# A minibinder for an Alicyclobacillus tyrosine kinase, mutant by mutant

The starting design is an 89-residue minibinder that sets a strand and a helix against its target, a non-specific protein-tyrosine kinase from Alicyclobacillus, or possibly one domain of it. All structures here are models, and the effects on binding are computed estimates that no experiment has tested.

Target sequence: MPVKTSRAWPISQTHPESSYAESYRSILTNIELLSINVKSIMVTSAHPGEGKTSTAANLAIVATQASKRVLLVDTDLRHPQLAQRFGVANEEGLTKVLRQGCDAQDVIVPTEIPGLHVLPSGAVGLNSPSLLSSLAFTSLVNRLKSKYDLVVFDAPPVLPVSDPLVLSRNVDGIVFVVDGRTTNRLVAQRALKELHKVNGTIIGGILNRGSFENDHSYYYGSSDI

Starting design: DEDEEEEDEEAERISAKLRKQFRLIVKELGKSGKIKVDEEKADKIFDKLEPLVKEYKKNSFLLLILLVDELLKSNGADNVTVAVPFKNN

In silico complex, binder last:
């Protein structure tokens, strides 16, 4: 099915030579220099609105530009956004796989970006977040790591909910996103302390300094540039 | 007293690793055009925050984030996205 041509695209796709795209590539280079084999990462932040979903998308895209097969997974089962951001259907996704045990490949959606697939949340309800604690989720992550070169989880923020702490047990590394203009030292410290309590492995961060109203990690619609 | 000396030695090891990581980030930001490189200014920023190493030794990633944020503020950087690669100490 055709993807909408007017939707915003991550800046790593539209401007791969930009300094923005290079920041995301720097995180991936650090992964290759680590002594551990990182095949799964979680992207999170202290609070909403710090750029975590944009970071997850851009990291996934730059990884495909390095010839990796990449799966981007929506694990914000409270306020999922990934299907809308990529213009894909969200009737079936992660929740169906975890509740019914069906093959994840039946609900994974290819994107217009070669090498990038999306596993959307699917339908969510009151008890959906508890699925992330299940043995079924752990088993799924292991299977996904065998099928993709990199699995990127777009996680909810750390401070409002415990979901990222639960997720951290199933990932090889954490990328932490901070908006330096809006998040103070104490808020970031609280979030990072929570991740340390569950032995989360932080492999790097993205520090944004920009307006809440302008997501500079996306290019919106102008051909004049 | 002996415990305090051992904590000081650990803090010095962590501080040295963080200074190296910070200097690499400063060079990368200069290459990308996000800042004008001033190594003396960068070292002064590090020296200002270095006393916090004992407080944040288990969370040295936070200190690295604070260093980079201070560098960006001092350069008047706006509308930027910056990578902070981290290697656990």
């Amino acid at each position: 099915m055709p993807v909408k041509t007017s939707r915003a695209w991550p800046i790593s796709q539209t401007h791969p030579e930009s300094s923005y795209a290079e920041s995301y590539r720097s995180i991936l280079t650090n992964i290759e220099l680590l002594s551990i084999n990182v095949k799964s990462i979680m992207v999170t932040s202290a609070h909403p609105g710090e750029g975590k979903t944009s970071t997850a998308a851009n990291l996934a895209i730059v990884a495909t530009q390095a010839s990796k097969r990449v799966l981007l997974v929506d694990t914000d089962l409270r306020h999922p956004q990934l299907a809308q951001r990529f213009g894909v259907a969200n009737e079936e996704g992660l929740t169906k796989v975890l509740r019914q045990g069906c093959d994840a490949q039946d609900v994974i959606v290819p994107t217009e970006i070669p090498g990038l697939h999306v596993l959307p949340s699917g339908a969510v309800g009151l008890n959906s977040p508890s699925l992330l604690s299940s043995l079924a989720f752990t088993s799924l992550v292991n299977r996904l790591k065998s099928k993709y070169d990199l699995v990127v989880f777009d996680a909810p923020p750390v401070l409002p909910v415990s979901d990222p702490l639960v997720l951290s047990r199933n990932v090889d590394g954490i990328v932490f996103v901070v908006d330096g203009r809006t998040t103070n030292r104490l808020v970031a410290q609280r979030a990072l302390k929570e991740l340390h309590k569950v032995n989360g492995t932080i492999i790097g961060g993205i520090l944004n300094r920009g307006s809440f109203e302008n997501d500079h990690s996306y290019y919106y619609g102008s051909s004049d540039i | 007293d002996e415990d305090e000396e051992e904590e000081d030695e650990e803090a010095e090891r962590i501080s040295a690793k963080l200074r190296k990581q910070f200097r690499l980030i400063v060079k990368e930001l200069g290459k990308s055009g996000k800042i004008k490189v001033d190594e003396e200014k960068a070292d002064k920023i590090f020296d200002k925050l270095e006393p916090l190493v004992k407080e944040y030794k288990k969370n040295s990633f936070l200190l690295l984030i604070l260093l980079v944020d201070e560098l960006l503020k001092s350069n008047g950087a706006d509308n930027v996205t910056v990578a902070v690669p981290f290697k656990n100490n």

Along the binder's strand and the loop after it, N79, V80, V82, V84 and F86 pair with the target backbone at R209, L207, G205 and I203. Binder T81, A83 and P85 rest on the target helix that includes Y20 and N30.

The binder's third helix places F61 among target F176, L192 and I202, while binder D69 forms a salt bridge with target R209. From the second helix, binder Y56 reaches target R185 and Q189.

## F to V at position 61, D to N at position 69

This mutant is predicted to weaken binding relative to the starting design, which is retained. Binder F61 touches target F176, L192, I202, G204 and G205, but valine reaches only I202, probably leaving a hydrophobic patch underfilled. Binder N69 trades its salt bridge for hydrogen bonds to target R209 and the G180 backbone. This pair alone cannot separate the two effects.

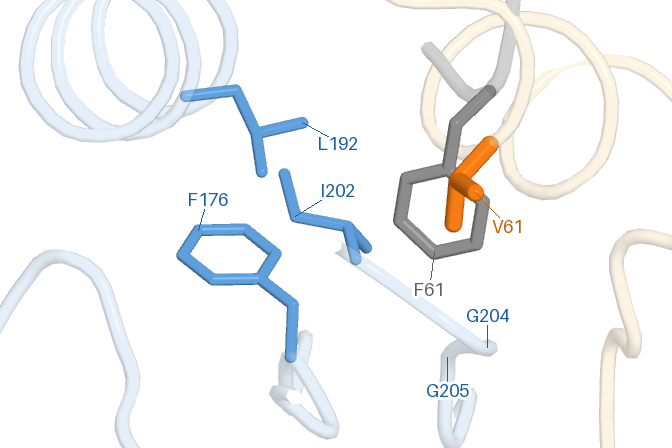
F to V at position 61 near target F176, L192 and I202, with the old side chain gray, the new one orange and target residues blue. Only one of the repeated predictions is pictured each time, with dashes for its possible hydrogen bonds; the description keeps to bonds found in a majority of the models.

## L to F at position 72, A to K at position 83

The prediction is strongly deleterious, and the starting design stays. Binder L72 lies against target L207 and R209, and binder A83 against target S23 and I27. The mutant cannot be placed reliably, so its contacts are unknown. Either larger side chain might crowd the interface, and lysine would bring charge beside a nonpolar isoleucine.

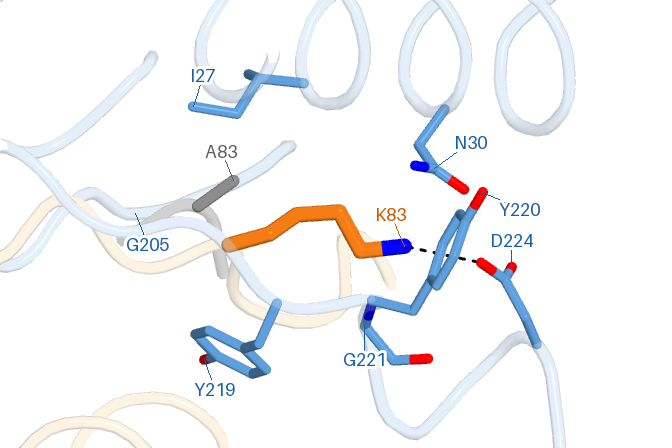
A to K at position 83, with target I27, N30 and G205.

## D to N at position 69, F to W at position 86

Together these replacements are predicted to strengthen binding, and both enter the best design so far. In the loop after the strand, binder W86 keeps the backbone hydrogen bonds to target N30 and I203 and adds packing against I202, a good partner for a larger ring. Binder N69 again hydrogen-bonds to target G180 and R209, while binder D78 switches its salt bridge from target R181 to R209.

Neither replacement is isolated. Since N69 also appears in the first mutant, however, valine at position 61 looks the likelier liability there.

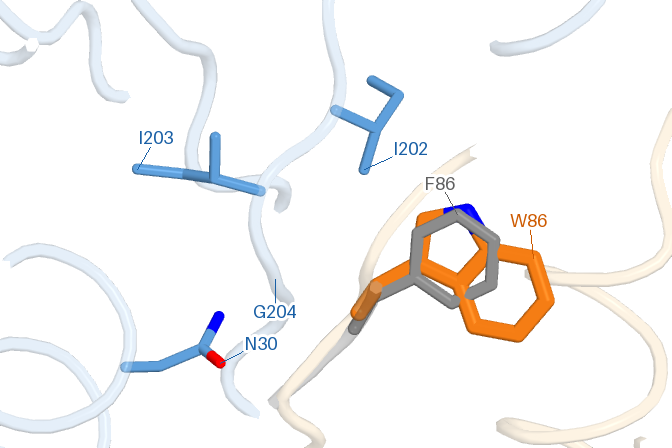
F to W at position 86, with target N30, I202 and I203.

## D to I at position 78, N to L at position 79

Binding is predicted to weaken greatly, so the pair is dropped. At the entrance to the strand, binder D78 pairs with the charge of target R209, and binder N79 makes backbone hydrogen bonds to target Y20 and R209. No dependable arrangement emerges for the mutant. Hydrophobic side chains plausibly suit this polar area poorly.

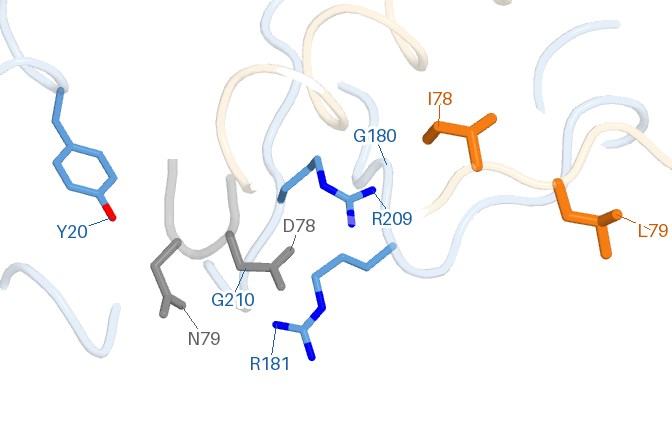
D to I at position 78 and N to L at position 79, laid onto the earlier design's pose near target Y20, R181 and R209.

## E to T at position 55, V to Q at position 84

This combination is predicted to be highly deleterious and is set aside. In the best design so far, E55 on the second helix forms a salt bridge with target R185, and V84 pairs with the backbone of target G205. The mutant's placement is uncertain. Threonine removes a charge, and glutamine favors a strand less than valine does, so either could contribute.

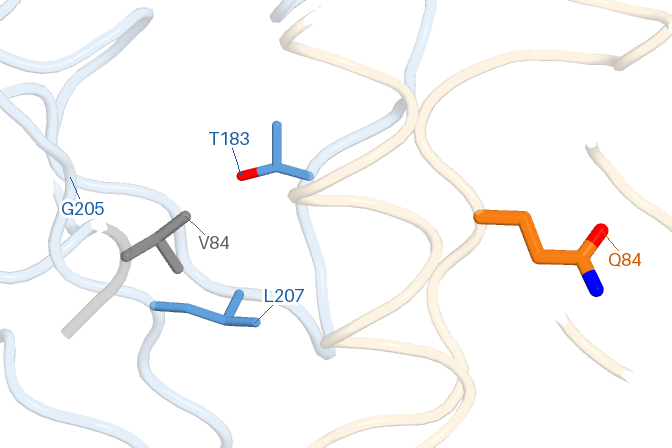
V to Q at position 84, overlaid on the earlier design's pose with target T183, G205 and L207.

## L to A at position 66, N to Q at position 69

These third-helix replacements are predicted to weaken binding sharply, and neither is kept. Binder A66 still touches target R185, as leucine does. Binder Q69 stays against target L207 but loses the hydrogen bonds to G180 and R209, suggesting that an extra methylene puts the amide out of position. Binder Y56 also loses its hydrogen bond to target R185.

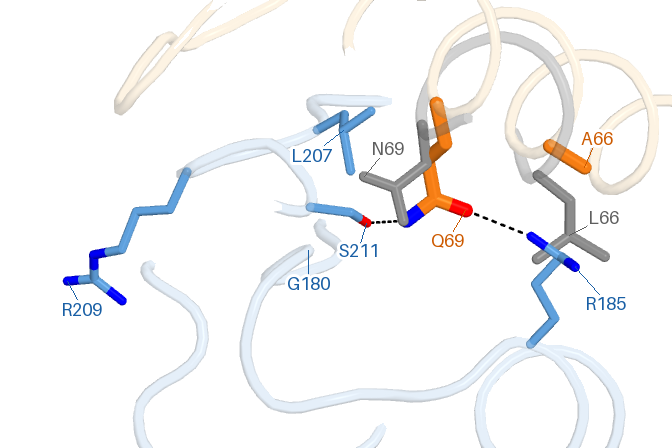
L to A at position 66 and N to Q at position 69, with target G180, R185, L207 and R209.

## N to Y at position 69, D to Q at position 78

A strongly deleterious effect is predicted, leaving the best design so far unchanged. Binder Y69 touches target G180 without asparagine's hydrogen bonds, and uncharged binder Q78 only grazes target R209. Binder I65 also loses contact with target V178. Disruption of the polar network around target R209 is a plausible cause.

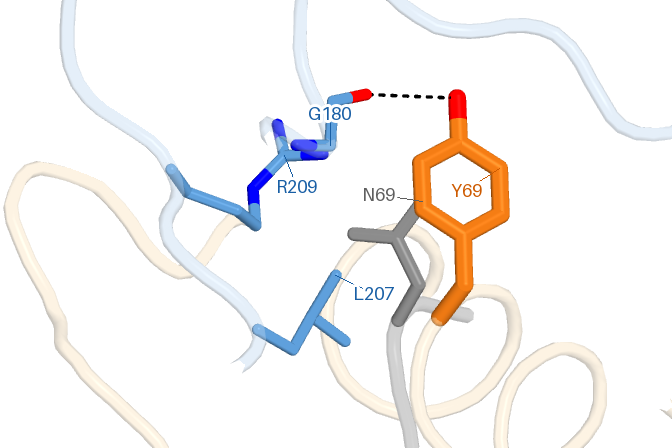
N to Y at position 69, with target G180, L207 and R209.

## A to V at position 83, P to A at position 85

The mutant is predicted to weaken binding substantially and is discarded. Binder A83 and P85 originally sit against target S23, I27 and N30. With the replacements, the binder shifts: V83 still touches target I27, but the new residues pair with the target backbone at Y218, Y220 and S222. Binder K34 loses its hold on target S19 and S23. Even modest strand replacements can apparently move the binder, and new contacts need not mean a gain.

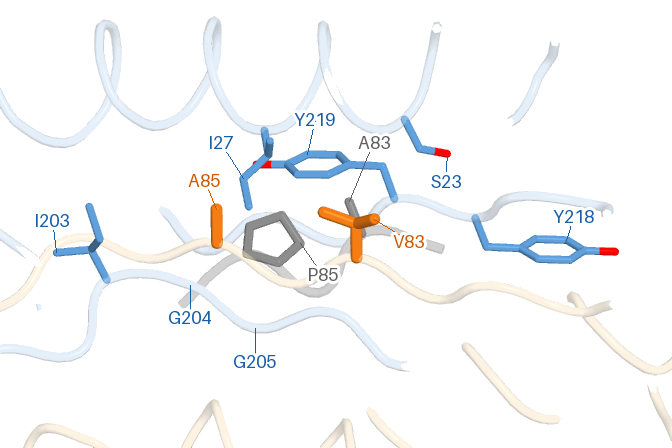
A to V at position 83 and P to A at position 85, with target S23, I27, Y218 and Y219.

## V to N at position 68, P to R at position 85

Here the prediction is severely deleterious, and neither replacement goes forward. Binder V68, on the third helix, meets target L207, while binder P85 meets target N30. Modeling gives no trustworthy complex for the mutant. Asparagine may be too polar beside leucine, and arginine may be too bulky for proline's place.

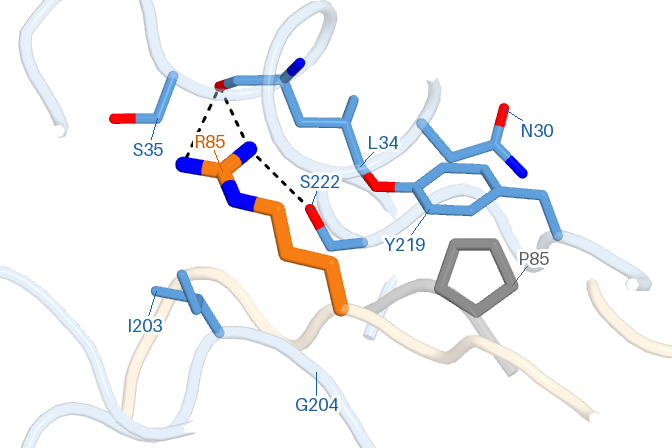
P to R at position 85, with target N30, L34 and I203.

## I to D at position 65, W to T at position 86

Much weaker binding is predicted, so this pair is rejected. Binder I65 and W86 make hydrophobic contacts with target V178 and I202, respectively. Where the mutant sits is unresolved, but burying aspartate would probably be costly, and threonine offers far less surface than tryptophan.

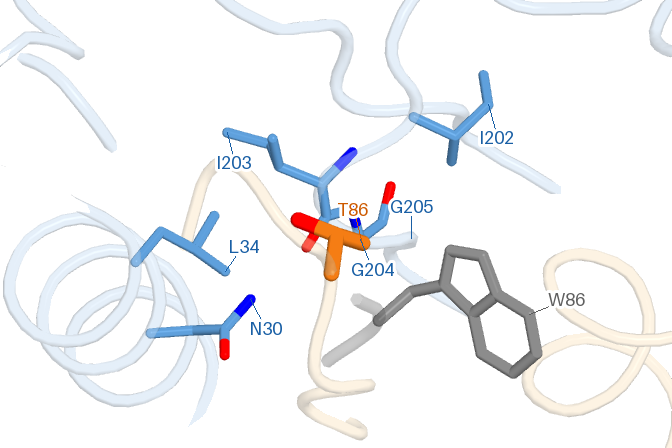
W to T at position 86, superimposed on the earlier design's pose with target N30, L34 and I202.

## Y to H at position 56, K to E at position 87

The pair is predicted to be deleterious and is not adopted. Binder Y56 hydrogen-bonds to target R185, whereas histidine bonds to and rests against target Q189. In the terminal loop, binder K87 lies along target L34, but glutamate finds no stable partner. Losing that packing or reversing the charge could matter, though histidine may also contribute.

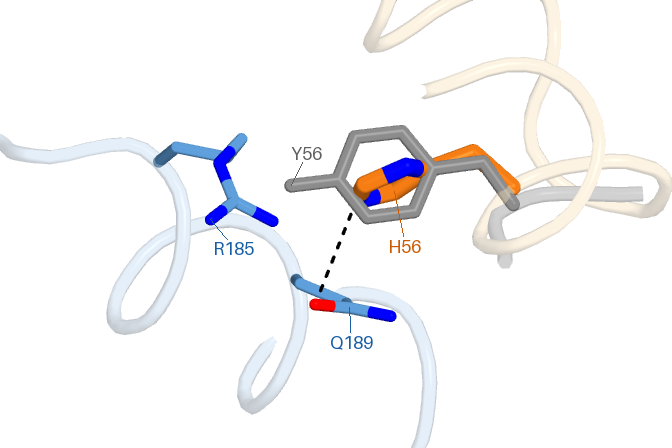
Y to H at position 56, with target R185 and Q189.

## E to T at position 55, Y to G at position 56

This mutant is predicted to be about neutral, and the best design so far stands. The salt bridge and hydrogen bond to target R185 disappear, and neither new residue keeps a lasting contact. These second-helix interactions therefore seem dispensable. By inference, suspicion in the earlier pairs falls more on Q84 and E87 in the binder, although histidine at position 56 is not cleared.

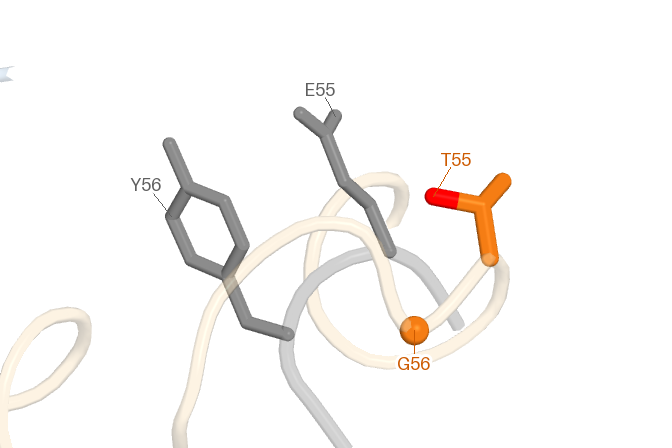
E to T at position 55 and Y to G at position 56, with the old binder laid onto the new pose and no target residue close enough to draw.

## F to L at position 61, D to E at position 78

These replacements are predicted to weaken binding and are left behind. Binder L61 retains target G204 and G205 but misses F176, L192 and I202, again suggesting that phenylalanine's reach matters. Binder E78 keeps aspartate's charge, yet its salt bridge to target R209 gives way to a marginal contact. Similar chemistry does not guarantee similar geometry.

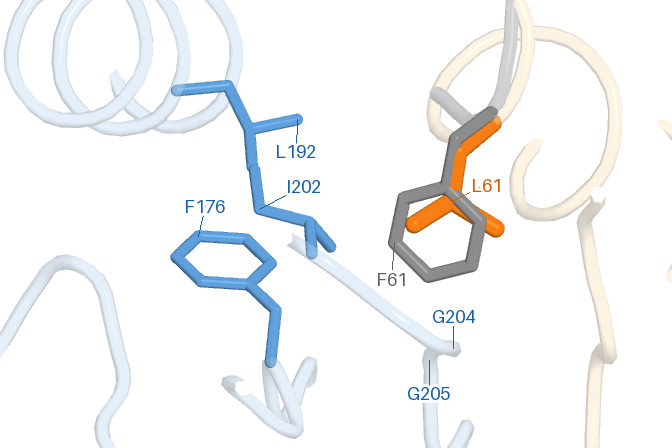
F to L at position 61, with target F176, L192, I202, G204 and G205.

## L to A at position 62, I to L at position 65

This third-helix pair is predicted to be beneficial, and the mutant becomes the best design so far. Binder A62 gives up target A188 and Q189 but keeps L192. Binder L65 retains target V178 and adds F176, which binder F61 no longer touches. Binder L52 and E55 gain contacts with target R185 and Q189, respectively. Trimming one side chain while reshaping its neighbor may let the helices settle better, but the credit belongs to the pair.

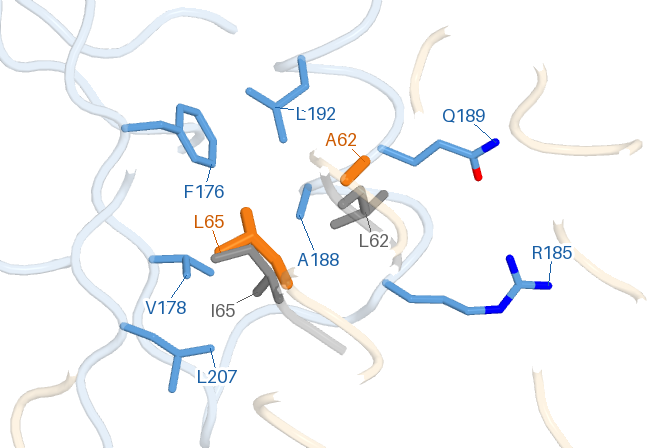
L to A at position 62 and I to L at position 65, with target F176, V178, A188, Q189 and L192.

## N to T at position 59, N to E at position 79

Essentially no change in binding is predicted, and neither replacement is retained. In the loop before the third helix, binder T59 keeps contact with target K193 but loses L192 and the hydrogen bond to Q189. Binder E79 preserves its backbone bonds, adding a salt bridge to target R181 and a hydrogen bond to the S211 backbone. Gains and losses may cancel, or both may be small.

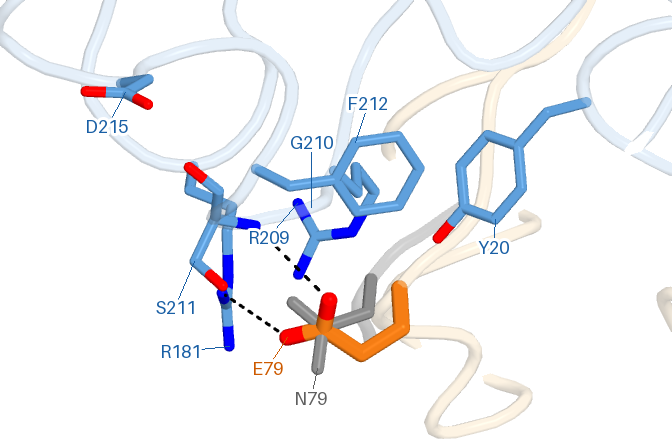
N to E at position 79, with target Y20, R181, R209 and S211.

## K to R at position 73, N to E at position 79

Predicted binding weakens by a wide margin, and the mutant is dropped. On the third helix, binder R73 rests against target R209, which lysine only brushes. Binder E79 again reaches target R181 and S211, but binder F61, L65 and T81 lose target G205, V178 and Y24, respectively. Because E79 is tolerated in the previous pair, arginine is the likelier cause, perhaps by pressing like charges together.

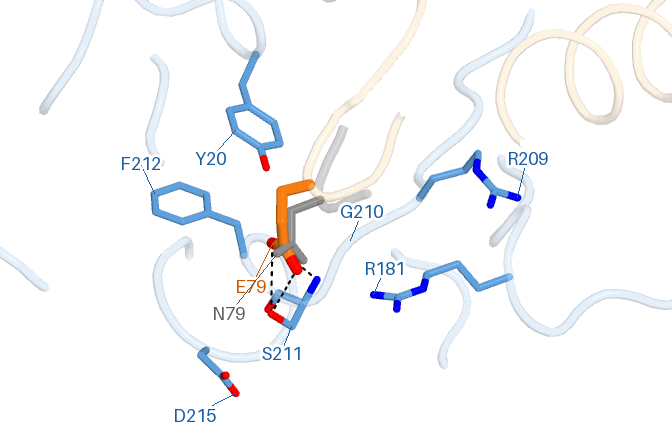
N to E at position 79, with target R181, R209, G210 and S211.

## K to R at position 73, V to T at position 80

The combination is predicted to be strongly deleterious and is not carried forward. Binder T80 keeps valine's backbone pairing with target R209. Binder R73 again lies against that arginine, and binder L65 again loses target V178. The repetition points toward R73, although a cost from the more polar threonine remains possible.

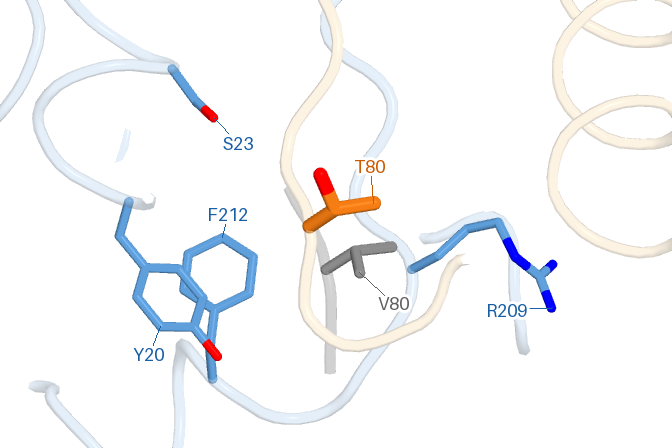
V to T at position 80, with target Y20, S23, R209 and F212.

## The resulting design and what the target favors

The best design overall carries L to A at position 62, I to L at position 65, D to N at position 69 and F to W at position 86. It is predicted to bind more strongly than the start, and its interface is modeled with confidence.

Final design: DEDEEEEDEEAERISAKLRKQFRLIVKELGKSGKIKVDEEKADKIFDKLEPLVKEYKKNSFALLLLLVNELLKSNGADNVTVAVPWKNN

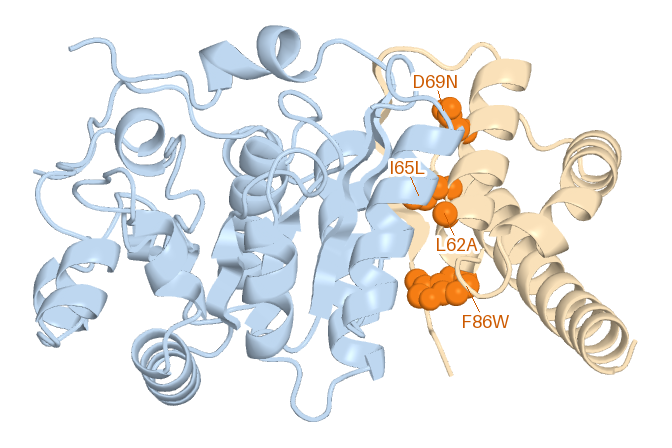
The whole final complex, with the target pale blue, the binder pale orange and side chains that differ from the start as orange spheres.

The predictions favor a binder whose residues 79 to 86 pair with the target backbone between I203 and R209. Compact A83, V84 and P85 appear to suit this binder strand, since every mutant that alters them fares much worse, though always with two replacements at once.

Against the target's hydrophobic F176, V178, L192 and I202, the predictions favor aromatic F61 and W86 on the binder, with small A62 alongside L65. Near target G180 and R209, they favor the short amide of binder N69, judged together with W86, and retaining binder D78. Binder positions 55 and 56 seem more forgiving.

The same paired comparisons argue against smaller side chains at binder position 61, polar or charged ones at 65 and 68, longer ones at 69, arginine at 73, and a hydrophobic pair at 78 and 79.